Nanobody Mutants Against a KTSC Domain-Containing Protein

Target, a KTSC domain-containing protein: MALDPIDSDALDGASYDPRTRTLTVSFESGGVYEYYEVDPELVELLERSQPHPWSVVGEDVRAHRFRRIG

Starting nanobody, numbered sequentially along the chain: QVQLQESGGGLVQPGGSLRLSCAASGFTISDSAMSWVRQAPGEGREWVSSILAVRGSTWYADSVKGRFTIARDNVKNTLYLLMDSLKSDDTAVYYCAKPAPGDGIPPEYYWGQGTQVTVSS

All structures and effects on binding here are computed predictions, plausible estimates rather than measurements.

1. Q: What does D31K, in the binder's CDR1, do to the starting baseline? A: The modelled interface is essentially unchanged, and the edit is not kept. Aspartate and lysine both only graze target Glu59, which may be why reversing the charge matters so little. Binder Ala33 adds a backbone hydrogen bond to Glu59 without evident benefit.

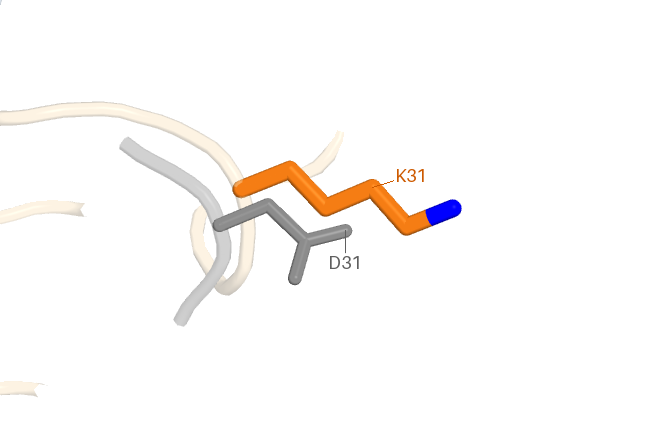
D31K, with the old side chain gray and the new one orange; target residues, blue in close-ups, are too distant to appear here. In every panel, a dashed line is a polar contact in that particular model; a bond that most other predictions lack is treated as absent in the text.

2. Q: How does S50Q/A100V, spanning CDR2 and CDR3, fare? A: It gives a predicted loss. In the baseline, binder Ser50 rests against target Ala63 and hydrogen-bonds to its backbone, while the backbone of binder Ala100 bonds to target Arg62. The mutant cannot be placed reliably. Larger side chains may crowd these close approaches, but either edit could be responsible.

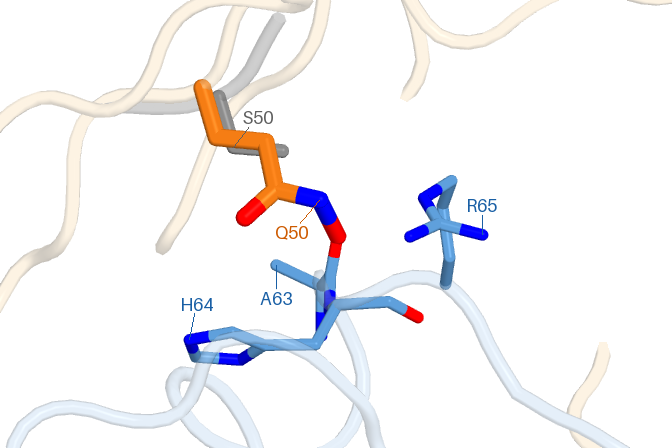
S50Q beside target Ala63, His64 and Arg65.

3. Q: What follows from A33K/V54D, in CDR1 and CDR2? A: The modelled interface deteriorates, with no dependable binding arrangement. Binder Ala33 originally lies against target Glu59 and Asp60, and binder Val54 against target Leu45 and Asp60. Lysine might be too long despite its complementary charge, and aspartate might be repelled by Asp60.

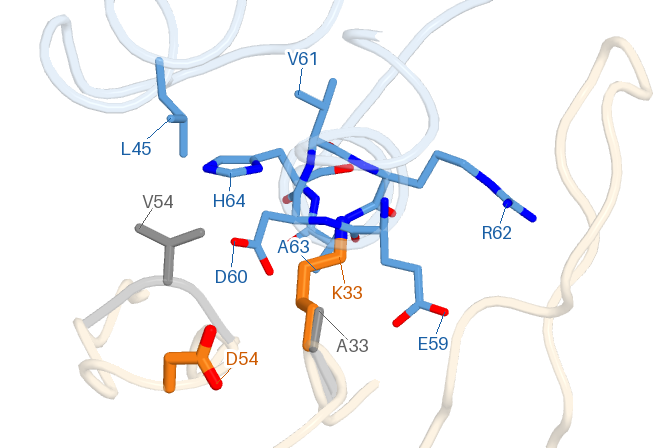
A33K/V54D laid onto the baseline pose, with target Leu45 and Glu59 through His64.

4. Q: What about P99E/Y109E, both in CDR3? A: A predicted loss results. Baseline Pro99 sits against target Glu59 and Arg62, while binder Tyr109 touches target Phe66 and hydrogen-bonds to the Arg62 backbone. The mutant's contacts are uncertain, but flexible, charged glutamates seem poor substitutes for these rings.

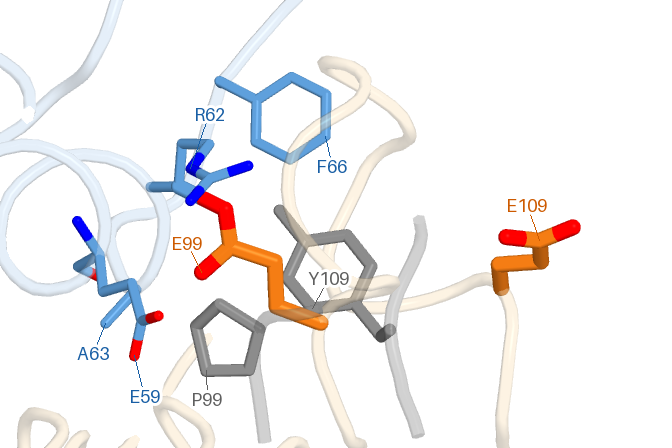
P99E/Y109E with target Glu59, Arg62, Ala63 and Phe66.

5. Q: How does S32Y/P99A, in CDR1 and CDR3, compare? A: The modelled interface deteriorates. The edits remove the binder serine that hydrogen-bonds to target Glu59 and the proline ring that meets Glu59 and Arg62. No trustworthy pose emerges to show what replaces them, and their effects cannot be separated.

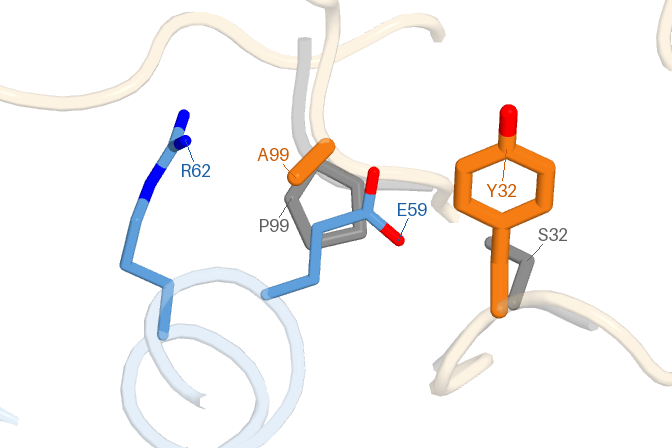
S32Y/P99A superimposed on the baseline pose, near target Glu59 and Arg62.

6. Q: What does P99Y do alone? A: It brings a predicted loss, and the binder's placement becomes uncertain. This single edit isolates binder Pro99, suggesting that its compact shape or rigid backbone suits the surface at target Glu59 and Arg62 better than a large aromatic does.

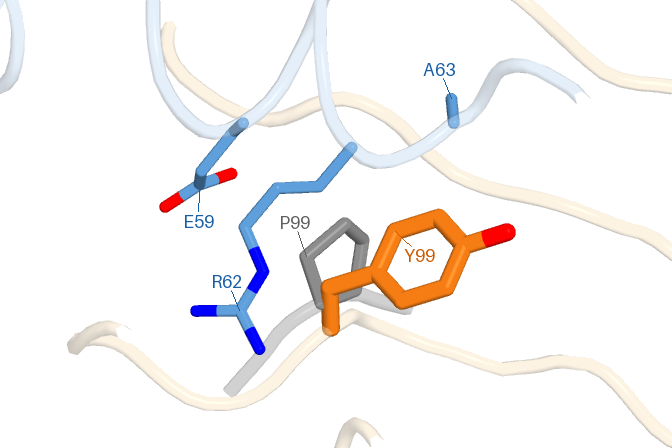
P99Y next to target Glu59, Arg62 and Ala63.

7. Q: What happens with D31N/A53Y, in CDR1 and CDR2? A: The prediction holds about level, so the baseline stays. Binder Asn31 still only brushes target Glu59, and binder Tyr53 keeps alanine's backbone hydrogen bond to target Asp60, a bond that needs no particular side chain. New contact between binder Arg55 and target Glu41 and Leu42 brings no clear advantage.

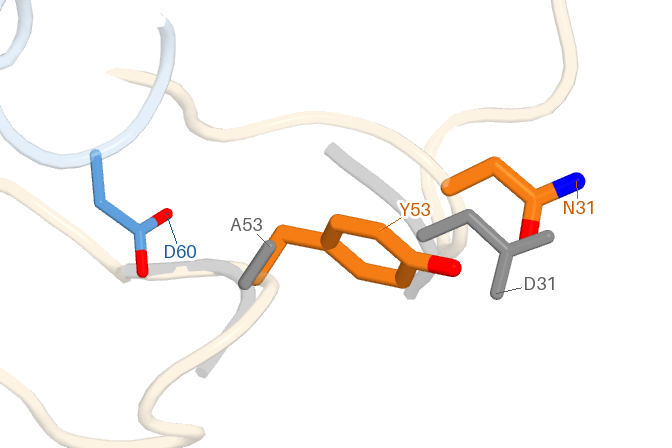
D31N/A53Y with target Asp60.

8. Q: What is the effect of P101D in CDR3? A: The modelled interface deteriorates, and no convincing pose remains. Binder Pro101 has no consistent contact with the target, so contacts do not explain this. It may help shape the loop for its neighbours.

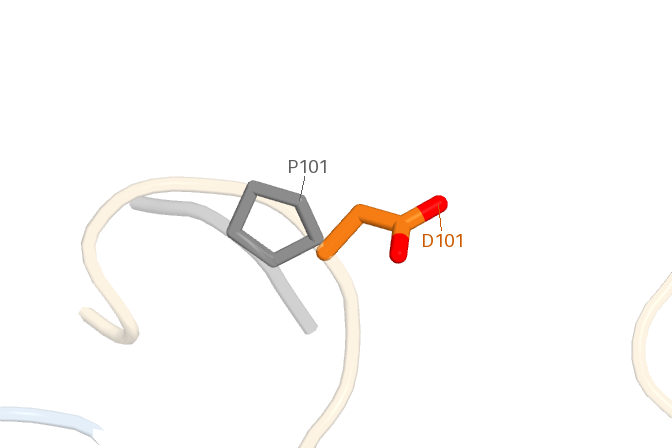
P101D, with no target residue near enough to draw.

9. Q: How does S35R/L52R, in CDR1 and CDR2, turn out? A: The result is a predicted loss. Binder Ser35 only skims target Ala63, whereas binder Leu52 nestles against target Asp60 and His64. Long, charged arginines may not fit these spaces, though the mutant's geometry is too uncertain to tell.

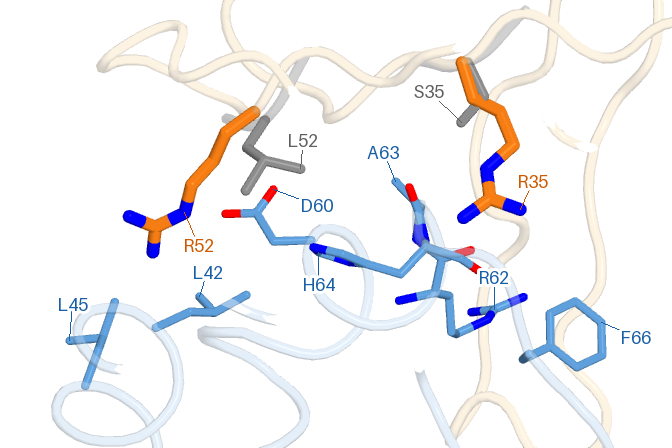
S35R/L52R overlaid on the baseline pose, with target residues including Asp60, Ala63 and His64.

10. Q: What does V54Y do in CDR2? A: The modelled interface improves greatly, and this mutant becomes the baseline. Valine touches target Leu45 and Asp60. Tyrosine keeps the backbone hydrogen bond to Asp60, spreads across target Glu41, Leu42 and Leu45, and hydrogen-bonds to target Arg48. The gain probably comes from a ring that covers the leucine patch while offering a polar group to its charged rim.

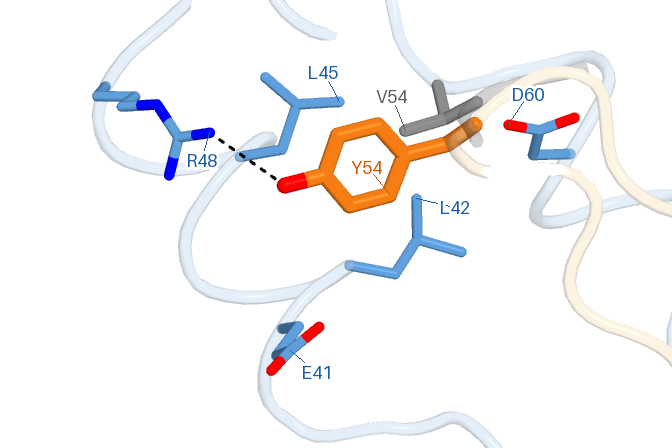
V54Y among target Glu41, Leu42, Leu45, Arg48 and Asp60.

11. Q: What comes of L52V/Y54E, both in CDR2? A: A large predicted loss follows, with no reliable placement. Valine shortens the binder side chain that meets target Asp60 and His64. Glutamate replaces the ring covering target Leu42 and Leu45, and its charge is plausibly unwelcome near target Glu41 and Asp60.

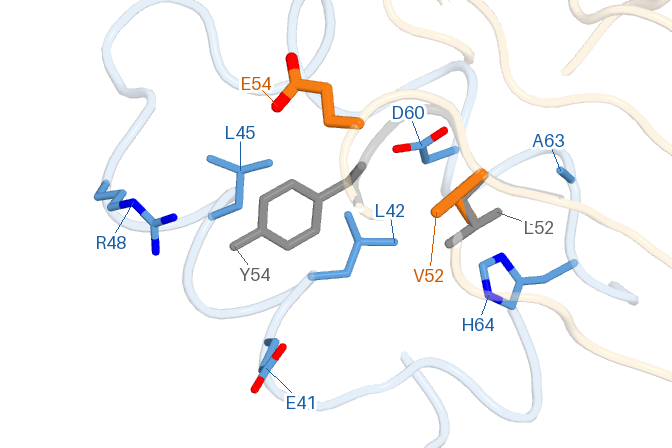
L52V/Y54E laid onto the baseline pose, with target residues including Glu41, Leu42, Leu45, Asp60 and His64.

12. Q: How does L52Y/R55K, also in CDR2, fare? A: It yields a predicted gain and is carried forward. Binder Tyr52 retains leucine's contact with target Asp60, reaches target Leu42 and hydrogen-bonds to target His64. Binder Lys55 gives up arginine's faint touch on target Glu41, and binder Tyr54 loses its bond to target Arg48. Tyr52 looks the likelier contributor, but no mutant isolates it.

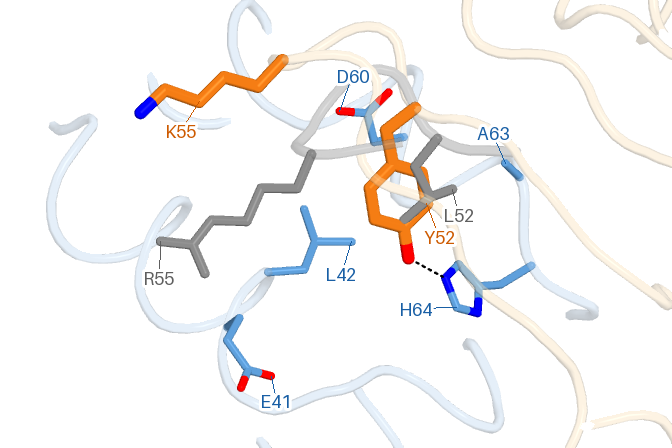
L52Y/R55K with target Glu41, Leu42, Asp60, Ala63 and His64.

13. Q: What about A53V/Y54H, in the same loop? A: The modelled interface improves, making this the baseline. Both binder positions keep their backbone hydrogen bonds to target Asp60, and histidine lies against target Leu45 as tyrosine does. Binder Pro107 gains contact with target Arg62. These similar contacts do not clearly explain the gain, which belongs to the pair.

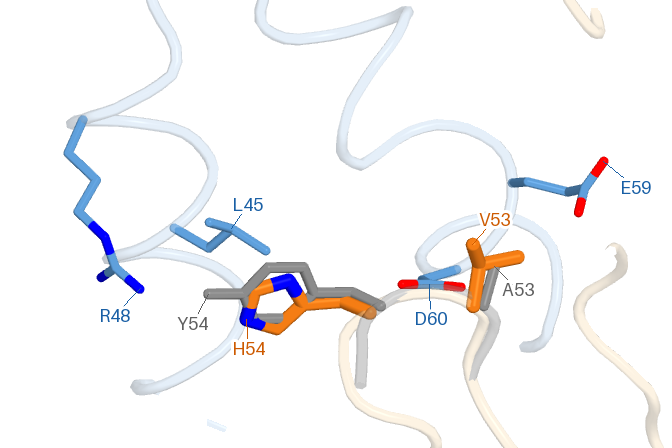
A53V/Y54H beside target Leu45, Arg48, Glu59 and Asp60.

14. Q: What happens with A33P/H54F, in CDR1 and CDR2? A: The modelled interface deteriorates sharply. Binder Pro33 touches target Glu59 and Ala63 but, lacking an amide hydrogen, cannot donate a backbone bond to Glu59 as alanine can. Binder Phe54 extends to target Glu41 and Leu42, yet the pose shifts, and binder Trp47 and Ser50 lose contacts with target Ala63. That disruption may outweigh the broader packing.

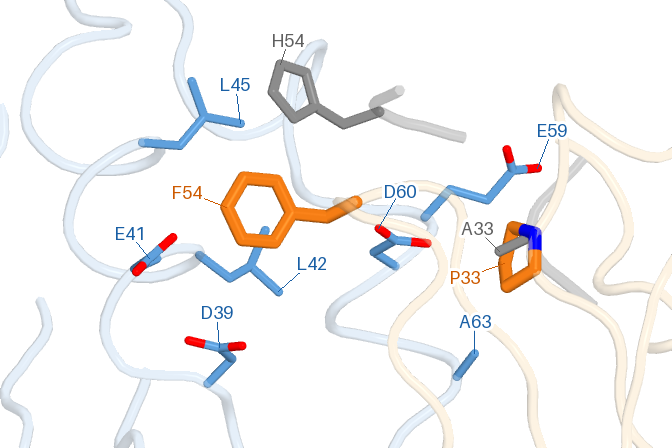
A33P/H54F with target residues including Glu41, Leu42, Leu45, Glu59 and Ala63.

15. Q: How does V53F/G104L, in CDR2 and CDR3, compare? A: It registers a predicted loss. Binder Phe53 preserves the backbone bond to target Asp60. Binder Leu104 meets target Phe27 and Trp54, whereas glycine only grazes target Tyr35 and Arg62. However, binder Asp103 loses its backbone bond to Trp54 and binder Pro107 leaves Arg62, hinting that the added bulk unsettles CDR3.

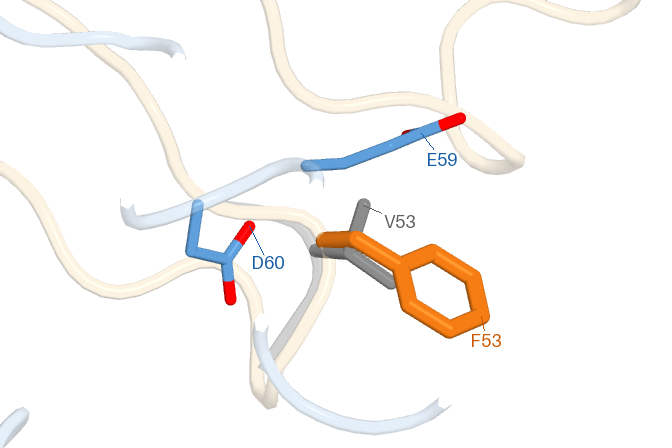
V53F near target Glu59 and Asp60.

16. Q: What does P99R/Y109E do in CDR3? A: The predicted loss is large, and the binder finds no credible position. The edits remove the binder rings that lie against target Glu59, Arg62 and Phe66, including the tyrosine bonded to the Arg62 backbone. As in mutant 4, charged replacements appear unable to stand in for that fit.

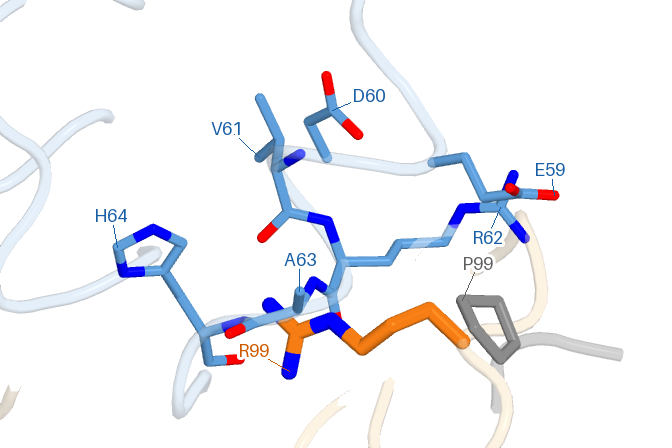
P99R superimposed on the baseline pose, with target Glu59 through His64.

17. Q: What follows from S50Y/G102E, in CDR2 and CDR3? A: The modelled interface deteriorates markedly. Binder Tyr50 trades serine's hydrogen bond to the target Ala63 backbone for packing against Ala63 and His64, while binder Glu102, like glycine, scarcely reaches target Arg62. Binder Trp47 loses target Ala63 and His64, and binder Trp59 its bond to the target Glu37 backbone. The tyrosine may be displacing its neighbours.

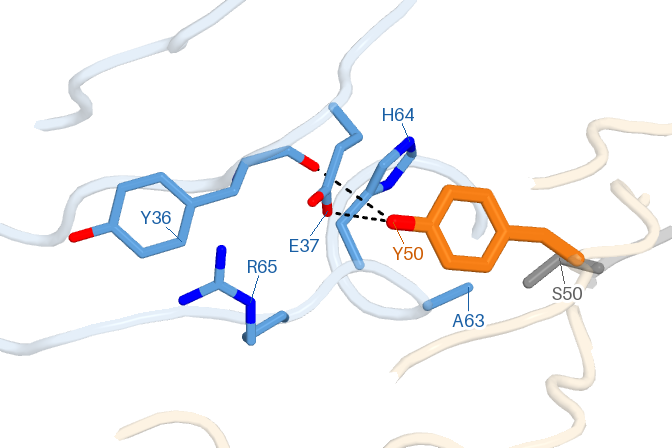
S50Y among target Tyr36, Glu37, Ala63, His64 and Arg65.

18. Q: How does Y52M/H54Y, in CDR2, turn out? A: It produces a large predicted loss. Binder Met52 touches target Asp60 and His64 without tyrosine's hydrogen bond, and binder Trp47 and Trp59 both lose contact with His64. Binder Tyr54 covers target Glu41, Leu42 and Leu45. Since that tyrosine helps in mutant 10, suspicion falls on Y52M, although losing binder His54 may also matter.

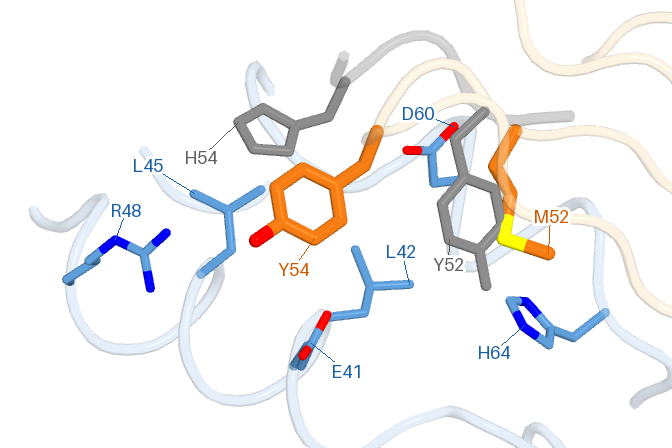
Y52M/H54Y with target Glu41, Leu42, Leu45, Arg48, Asp60 and His64.

19. Q: What is the effect of D31E/G102P, in CDR1 and CDR3? A: The modelled interface deteriorates greatly. Binder Glu31 stays at the fringe of target Glu59, while binder Pro102 meets target Arg62 more fully than glycine does. In the binder framework, Trp47 loses target Ala63 and Asp62 loses its backbone bond to target Glu37. Because other edits at position 31 appear tolerated, a proline constraint on CDR3 is the likelier, though unproven, cause.

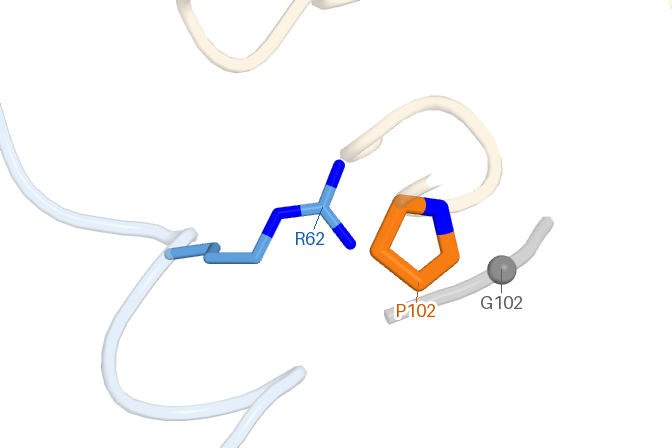
G102P beside target Arg62.

The best design overall is mutant 13, which carries L52Y/A53V/V54H/R55K and shows a large predicted gain over the start, with moderate confidence in its modelled interface. Its sequence is: QVQLQESGGGLVQPGGSLRLSCAASGFTISDSAMSWVRQAPGEGREWVSSIYVHKGSTWYADSVKGRFTIARDNVKNTLYLLMDSLKSDDTAVYYCAKPAPGDGIPPEYYWGQGTQVTVSS

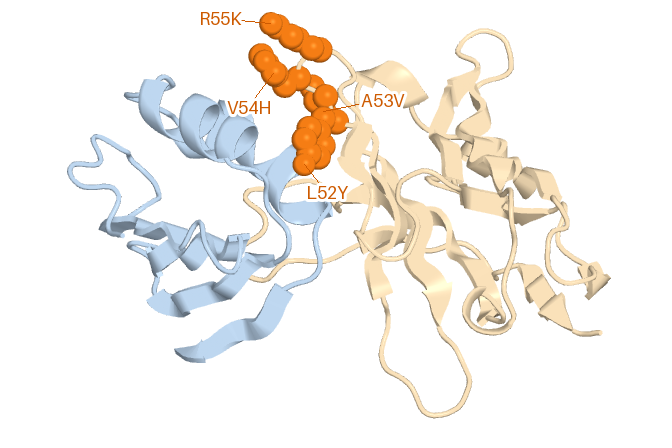
The final complex, with the target pale blue, the binder pale orange and the side chains that differ from the start as orange spheres.

What this target wants, as the predictions have it, is a CDR2 fitted to its Leu42, Leu45, Asp60 and His64. They favor rings with polar groups at binder positions 52 and 54: tyrosine at 52 to bond with target His64, and tyrosine or histidine at 54 against target Leu45, with histidine doing best alongside binder Val53. The backbone at 53 and 54 holds target Asp60. Of the retained changes along the way, only V54Y is tested alone.

Around this core, the predictions favor small residues at binder 33 and 50, bonded to target Glu59 and Ala63, with room for binder Trp47 and Trp59 to reach target His64. In CDR3 they favor keeping Pro99 and Tyr109 around target Arg62, along with Pro101 and the glycines at 102 and 104. Binder Ile105 and Pro107, never edited, supply nonpolar contact with target Phe27, Tyr33 and Phe66. Largely on the evidence of paired edits, the predictions disfavor acids at binder 54 and 109, bulk at 33 and 50, and new prolines at 33 and 102. Extra packing tends not to pay when it costs established hydrogen bonds to or from the backbone.